The target was a YwqJ-like deaminase from an unclassified Veillonella, possibly a single domain of the protein.

Target sequence: MMGGTNFYQFAMNALGWIDPLGLSKKGVKAIIKTISGIIAEGFSTKVKGKRGKIHPVVQEAYDKVPARRRSPFHCKCGEADALSRIAEDADARTISDLRKIVKNGTSEAYDLADGTLKAPCSSCAWVLKFLRMKGKK

Starting minibinder sequence: QLSKEEWDKAVDALEDMFMDDIDELEDEFDDVNSDEMLDRFNEMVEAEVEAEKNPEDGDEGGIERMLNLVEKVQSYLEDVRAEAEAKRQ

This is the structural model for those sequences.
């Protein structure tokens, strides 16, 4: 579609192909890797028994996601759980503490049913950018 | 001119660019307050939404308001950079 604005084309792509429900039959695993070599796994709420508690600093970051960008999976994604494990292990007390640890790190999420990569939901995409992490390709 | 959906998506894109600029400023200067900058961004967005709630006669709302928002955000970023540069002098 030539003749549209960059904003319009971007908006249409974002609306069309977000997995709004994270409809993995077995849930999603996120893997975060920091530049310092920390590796943390997190699980979506559908993966019963493997998901931990959301750390207060991570909750604070998700609370800052603008309402217009929140997904139905706000704070339910594997990324939130992986970030929480990092924050807990480091005893992060502020968003700045957490950002320093994860800055320039990566997050990749996988459908546990078939092993394919899954894009972050809009809430998680915002939080990852807010923490200055490198986005998924 | 812009639907609410188109407006929201444009604001989202502007916010992404604004956050990239914050990142660059934090890398260049030691005392950039990213939380304050995001609060100011949200204030600028809300001011344009409030103006749309009480539109003047005519139909210049959506596109003109977006252009005005972009100009205000750019001016704010220039002010922040100038202030940070002055502190380093």
């Amino acid at each position: 579609m030539m003749g549209g604005t960059n904003f319009y084309q971007f908006a249409m792509n974002a609306l069309g192909w977000i997995d709004p429900l994270g409809l993995s039959k077995k849930g999603v695993k996120a893997i975060i890797k920091t530049i310092s070599g920390i590796i943390a796994e997190g699980f979506s709420t559908k993966v019963k028994g493997k998901r931990g508690k959301i750390h207060p600093v991570v909750q604070e970051a998700y609370d800052k996601v603008p309402a217009r960008r929140r997904s139905p999976f706000h704070c339910k994604c594997g990324e939130a759980d992986a970030l929480s494990r990092i924050a807990e292990d480091a005893d992060a007390r502020t968003i700045s503490d957490l950002r320093k640890i994860v800055k320039n790190g990566t997050s990749e999420a996988y459908d546990l049913a078939d092993g394919t990569l899954k894009a972050p939901c809009s809430s998680c995409a915002w939080v990852l950018k807010f923490l200055r992490m490198k986005g998924k390709k | 001119q812009l639907s609410k959906e188109e407006w929201d998506k444009a604001v989202d894109a502007l916010e992404d660019m604004f956050m990239d600029d914050i990142d660059e400023l934090e890398d260049e200067f030691d005392d950039v307050n990213s939380d304050e900058m995001l609060d100011r961004f949200n204030e600028m967005v809300e001011a344009e939404v409030e103006a749309e709630k009480n539109p003047e006669d005519g139909d210049e709302g959506g596109i003109e308001r977006m252009l005005n928002l972009v100009e205000k955000v750019q001016s704010y970023l220039e002010d922040v950079r100038a202030e940070a540069e002055a502190k380093r002098q």

Every structure and binding outcome described here was predicted by computation, and none was measured.

## Round 1

D12E/A13Y/D35R/F41W was computed to be strongly unfavorable relative to the starting design, the initial incumbent. Binder D12, on helix 1, had lain against target R68 and R69, forming a salt bridge with the former and a backbone hydrogen bond with the latter. A13 had no persistent contact, while D35 and F41 on helix 2 only grazed target F130 and R68, respectively. The variant could not be placed reliably on the target, so no individual edit could be blamed.

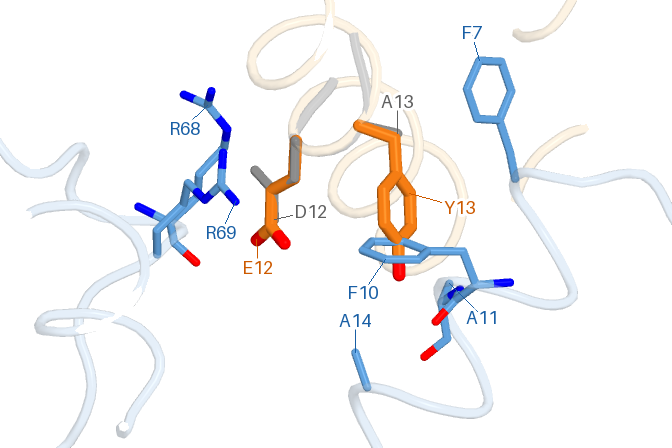
D12E and A13Y near target F10, R68 and R69, with the variant overlaid on the earlier pose, old side chains in gray, new ones in orange and target residues in blue. Only one of the repeated predictions is pictured each time, with dashes for its possible hydrogen bonds; the text counts only contacts that most of the models share.

## Round 2

D20E gave a poorer predicted binder. The helix 1 aspartate had formed a salt bridge with target K129. Glutamate keeps that charge and adds only a methylene, yet the variant's placement became uncertain. The contacts did not explain why.

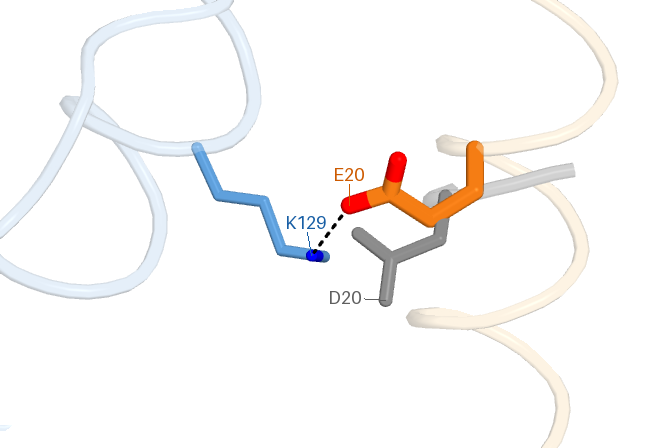
D20E beside target K129.

## Round 3

E5N/E15K/D23E/E26Q was predicted to be severely damaging. Binder E5 had no lasting contact, but E15 had paired with target R68 and R69 and hydrogen-bonded to W126, while D23 and E26 both paired with target R132. No dependable binding mode emerged. Reversing one charge and removing another opposite these arginines plausibly weakened the attraction.

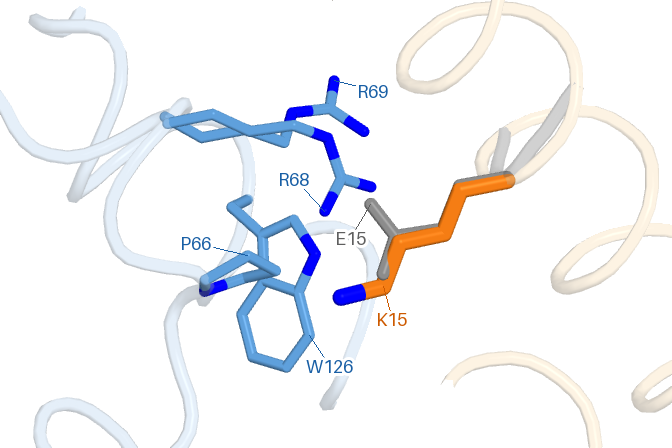
E15K, overlaid on the earlier pose, near target P66, R68, R69 and W126.

## Round 4

The E5D/D8E/K9E/E15S variant was a much poorer predicted binder, with no well-defined position on the target. Binder residues 5, 8 and 9 had contributed little beyond D8 brushing target R68. Serine at 15 is short and neutral, so losing the glutamate's salt bridges was the likeliest cause. The extra negative charge at 9 did not rescue the variant.

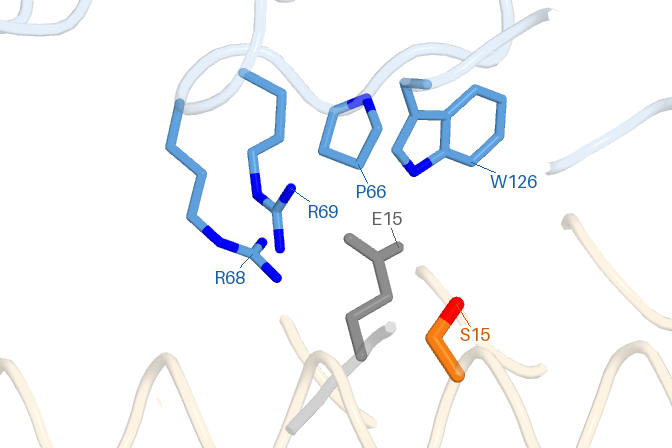
E15S near target P66, R68, R69 and W126.

## Round 5

Combining D12I/A13E/D16E/F41I was computed to be highly unfavorable. Isoleucine at 12 removed a carboxylate that had engaged target R68. Glutamate at 16 lengthened a side chain that had paired with target R69 and rested against K129. Either might have disturbed the fit of helix 1, but the modelled complex was too uncertain to separate them from the more peripheral edits.

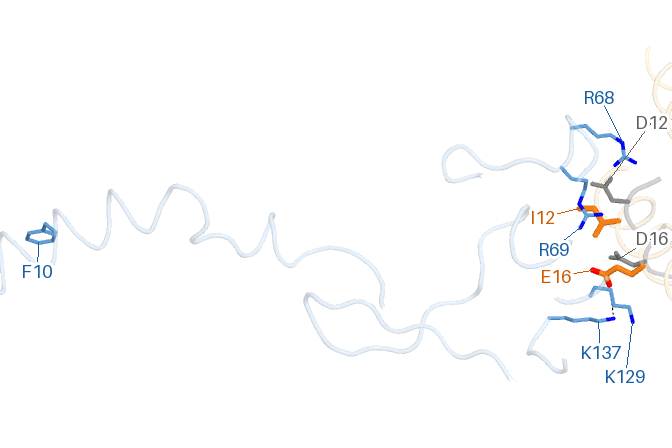
D12I and D16E near target F10, R68, R69 and K129.

## Round 6

E5P/D16Y/M19S/L38F was predicted to be very damaging. Binder M19 had sat against target W126, K129 and F130, and L38 on helix 2 had also met F130. Serine offers little to such a greasy surface, phenylalanine at 38 adds bulk, and tyrosine at 16 cannot form the salt bridge to target R69. Any of these, or the proline in helix 1, could have contributed to the loss of a clear binding mode.

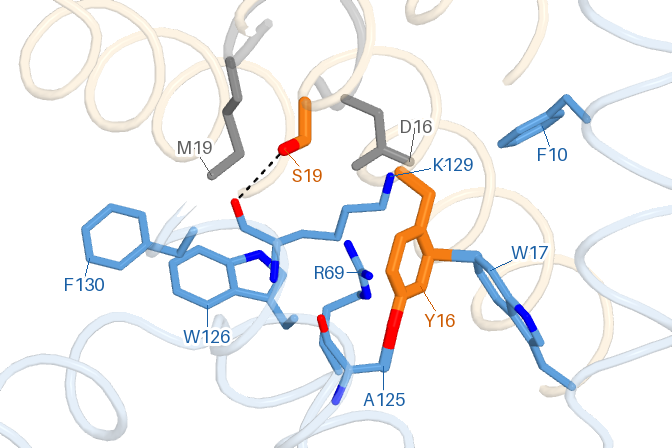
D16Y and M19S near target R69, W126, K129 and F130.

## Round 7

D35P alone made a far poorer predicted binder, which could not be docked with any certainty. The aspartate had only skimmed target F130, so losing that contact seemed an insufficient explanation. Proline lacks a backbone NH and restricts backbone geometry, and it may have distorted this part of helix 2.

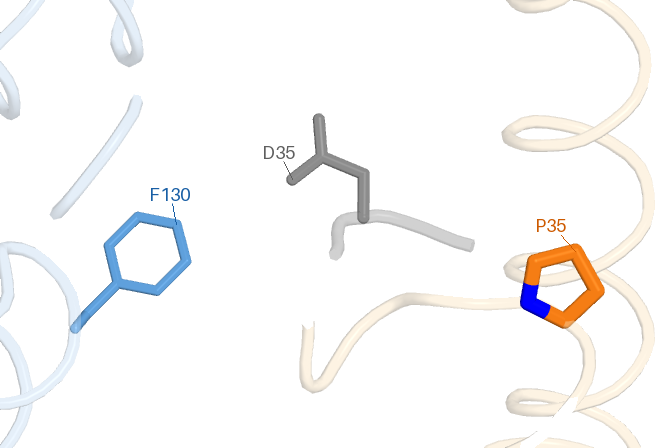
D35P, overlaid on the earlier pose, beside target F130.

## Round 8

E5R/D12H/E15R/D27N was computed to be deeply unfavorable. The edits removed acids that had faced target R68 and R69 (binder D12 and E15) and target K103 (binder D27), while adding arginines. No trustworthy complex resulted, as might be expected when helix 1 becomes more positive opposite a basic surface.

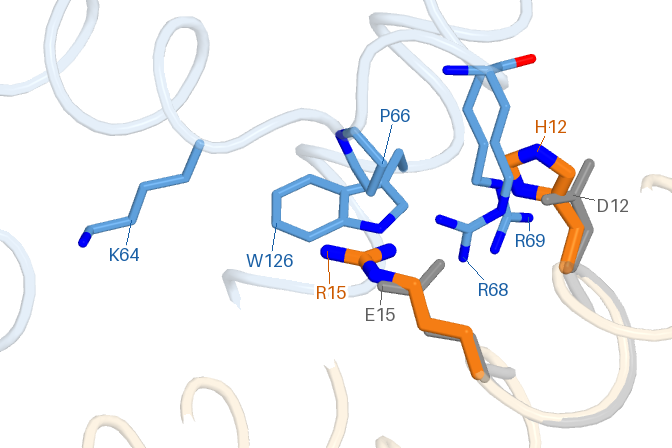
E15R and D12H, overlaid on the earlier pose, near target P66, R68, R69 and W126.

## Round 9

On its own, E15K was predicted to be severely damaging, again leaving the binder without a settled position. This isolated one of the edits from round 3. Lysine put a positive charge where a carboxylate had bridged target R68 and R69, and it could not accept the hydrogen bond from W126. Lost attraction and added repulsion probably acted together.

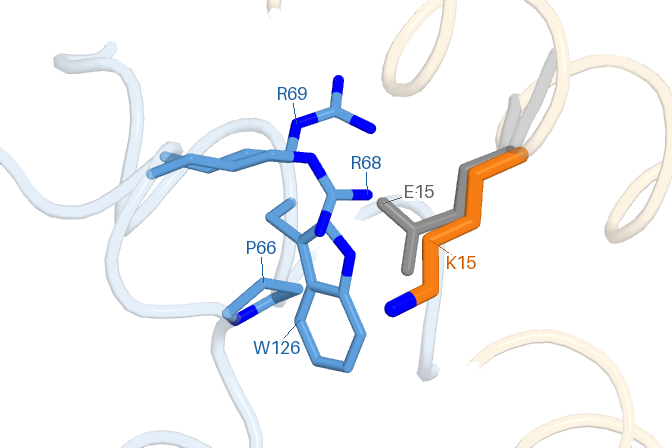
E15K, overlaid on the earlier pose, facing target P66, R68, R69 and W126.

## Round 10

With E5K/D8N/K9R/E15D, the design became a poorer predicted binder, and its orientation was unresolved. Aspartate preserved the charge at binder position 15 but may have been too short to reach target R68, R69 and W126 together. The accompanying edits also stripped negative charge from the start of helix 1, so length was only one possible explanation.

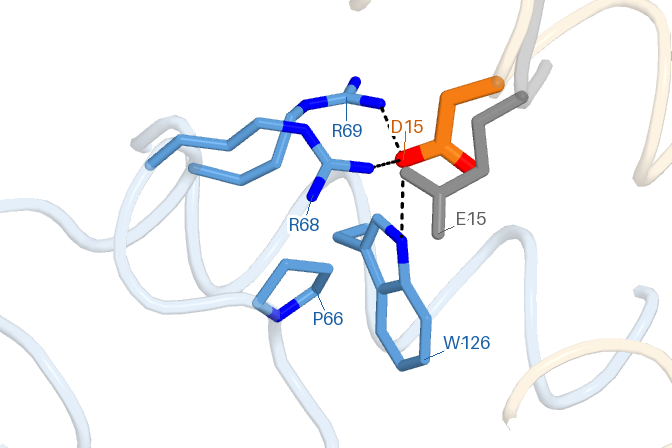
E15D near target P66, R68, R69 and W126.

## Round 11

E6R/A13S/E15W/D16E was computed to be strongly unfavorable. Binder E6 and A13 had made no consistent contact. Tryptophan at 15 replaced the salt bridges to target R68 and R69 with a bulky neutral ring, while the neighboring acid at 16 grew longer. No reliable arrangement was found, which again suggested a need for E15. The starting design remained the incumbent.

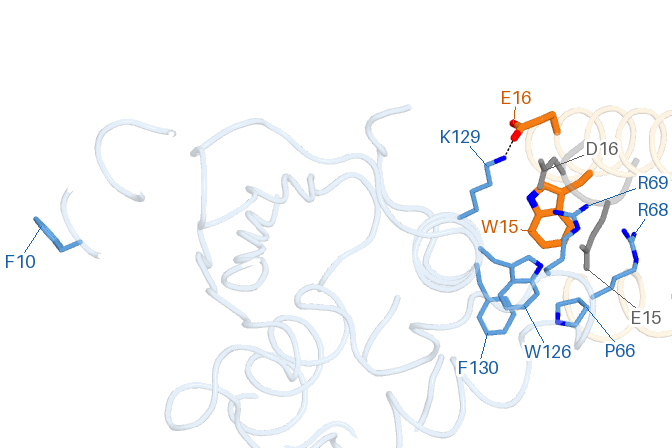
E15W and D16E near target R68, R69, W126 and K129.

## Round 12

D8Y/D23N/S34I/L38M was predicted to be highly advantageous, and all four edits were carried forward. Binder Y8 lay against target R68, which the aspartate had only brushed, and I34 similarly made fuller contact with target R99 than serine had. Aromatic and aliphatic side chains can both rest along an arginine, which plausibly helped.

Binder N23 traded the salt bridge with target R132 for a backbone hydrogen bond while staying against that residue, and M38 kept the contact with target F130. Elsewhere, binder E15 settled against target W126, and binder D39 gained a salt bridge to target K64. No single edit could be credited.

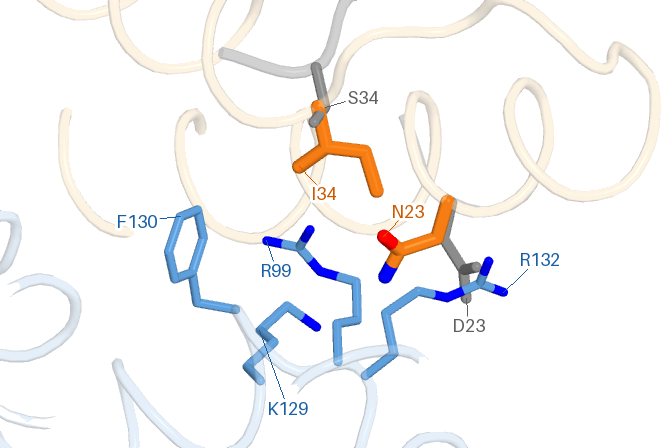
D23N and S34I near target R99, K129, F130 and R132.

## Round 13

Made on the new incumbent, D12Y/D16F/D27E/M38L gave a much poorer predicted binder, in a shifted pose. Binder Y12 gave up the salt bridge to target R68, instead touching target L15, I18 and R69 and hydrogen-bonding to the backbone of S122. Binder F16 exchanged its salt bridge to target R69 for contact with W17, A125, W126 and K129.

Binder E27 kept the pairing with target R132 but lost K103, and L38 still met target F130. Although binder N42 gained a hydrogen bond to target R68, the packing of binder Y8, E15 and I34 against the target was lost. The new rings may have drawn the binder away from a better arrangement, and the edits were dropped.

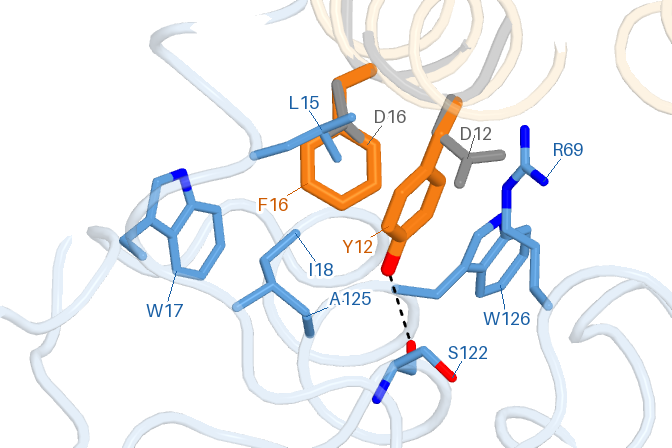
D12Y and D16F near target L15, W17, I18, R69, S122 and W126, with the old binder overlaid on the new pose.

## Round 14

M19F was computed to be favorable and joined the incumbent. Phenylalanine met the same target residues as methionine, namely W126, K129 and F130. Its rigid ring probably fitted the aromatic pair and the lysine's aliphatic stem more closely.

Binder V11 came against target R68, binder I34 reached target R132, and binder E26 paired with target K103. The D20 salt bridge to target K129 and the N23 backbone hydrogen bond to target R132 disappeared, so neither seemed essential.

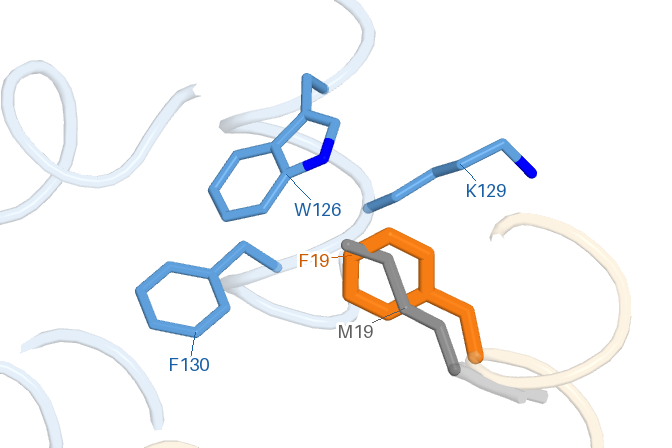
M19F against target W126, K129 and F130.

## Round 15

D35S produced a better predicted binder and became the incumbent. By this stage, binder D35 had been paired with target R99 and resting on F130. Serine instead hydrogen-bonded to target E60 and K64, made a backbone hydrogen bond with K64, and touched I95. A small neutral hydroxyl could plausibly approach E60 where a carboxylate would be repelled, without imposing proline's backbone constraints.

Target R99 found new partners in binder N23 and E26, and binder M38 reached target K64. In exchange, binder V11 left target R68, D16 lost its salt bridge to target R69, and N23 lost a hydrogen bond to target R132.

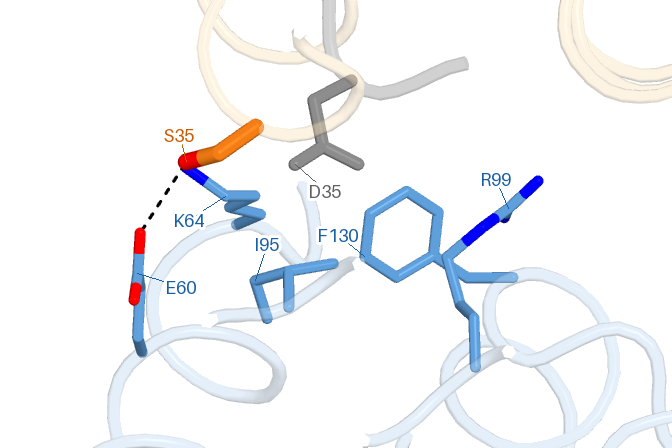
D35S among target E60, K64, I95, R99 and F130.

## Round 16

Y8G/F19M/N23L/M38Q was predicted to be strongly damaging and was not kept. Binder G8 made a backbone hydrogen bond to target R68 but had no ring to lay against it. M19 retained the same neighbors while undoing the edit favored in round 14. L23 stayed against target R132 but could not hydrogen-bond to R99, and Q38 kept target K64 and W126 but lost F130.

The salt bridge from binder E15 to target R68 and the hydrogen bond from S35 to target E60 also vanished, and binder D16 switched from target K129 to R69. New contacts from binder V11 to target R68 and binder E15 to target P66 apparently did not compensate.

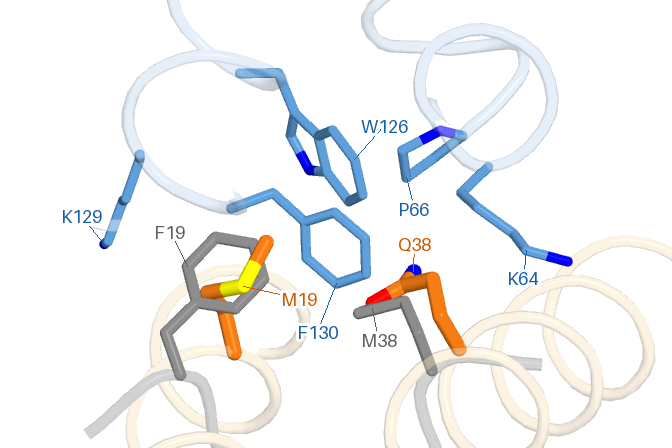
F19M and M38Q near target K64, P66, W126, K129 and F130.

## What the predictions favored

The best design was the incumbent from round 15, carrying D8Y/M19F/D23N/S34I/D35S/L38M. It was a far better predicted binder than the start, with a confidently modelled interface.

Final sequence: QLSKEEWYKAVDALEDMFFDDINELEDEFDDVNISEMMDRFNEMVEAEVEAEKNPEDGDEGGIERMLNLVEKVQSYLEDVRAEAEAKRQ

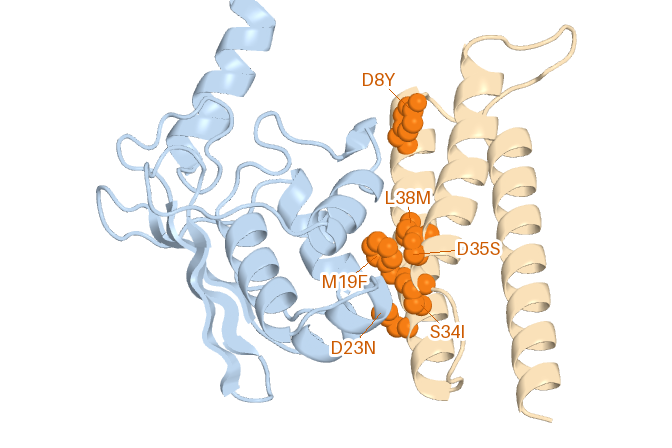
The final complex, with the target in pale blue, the binder in pale orange and side chains that differ from the start as orange spheres.

The predictions favored acids along helix 1, facing the target's basic residues. Binder E15 had the clearest support, bridging target R68 and R69 and hydrogen-bonding to W126. Binder D12 shared those arginines, D16 paired with target K129, E26 with R99 and R132, and D27 with K103 and R132.

Among these charges, the models favored hydrophobic cover for target W126 and F130, with phenylalanine preferred over methionine at binder position 19 and M38 alongside. Binder Y8 on target R68, I34 on target I95, R99 and F130, and a polar N23 by target R99 and R132 belonged to the favored set, though these and M38 were never tested singly. On helix 2, the predictions preferred a small hydroxyl at 35 toward target E60 and K64, with binder D39 and N42 also engaging K64.

The predictions argued most directly against lysine at 15, proline at 35 and lengthening D20 to glutamate. Evidence from combined edits also discouraged other replacements of E15, swapping D12 and D16 for aromatics, and putting small or polar residues where the binder covered target W126 and F130.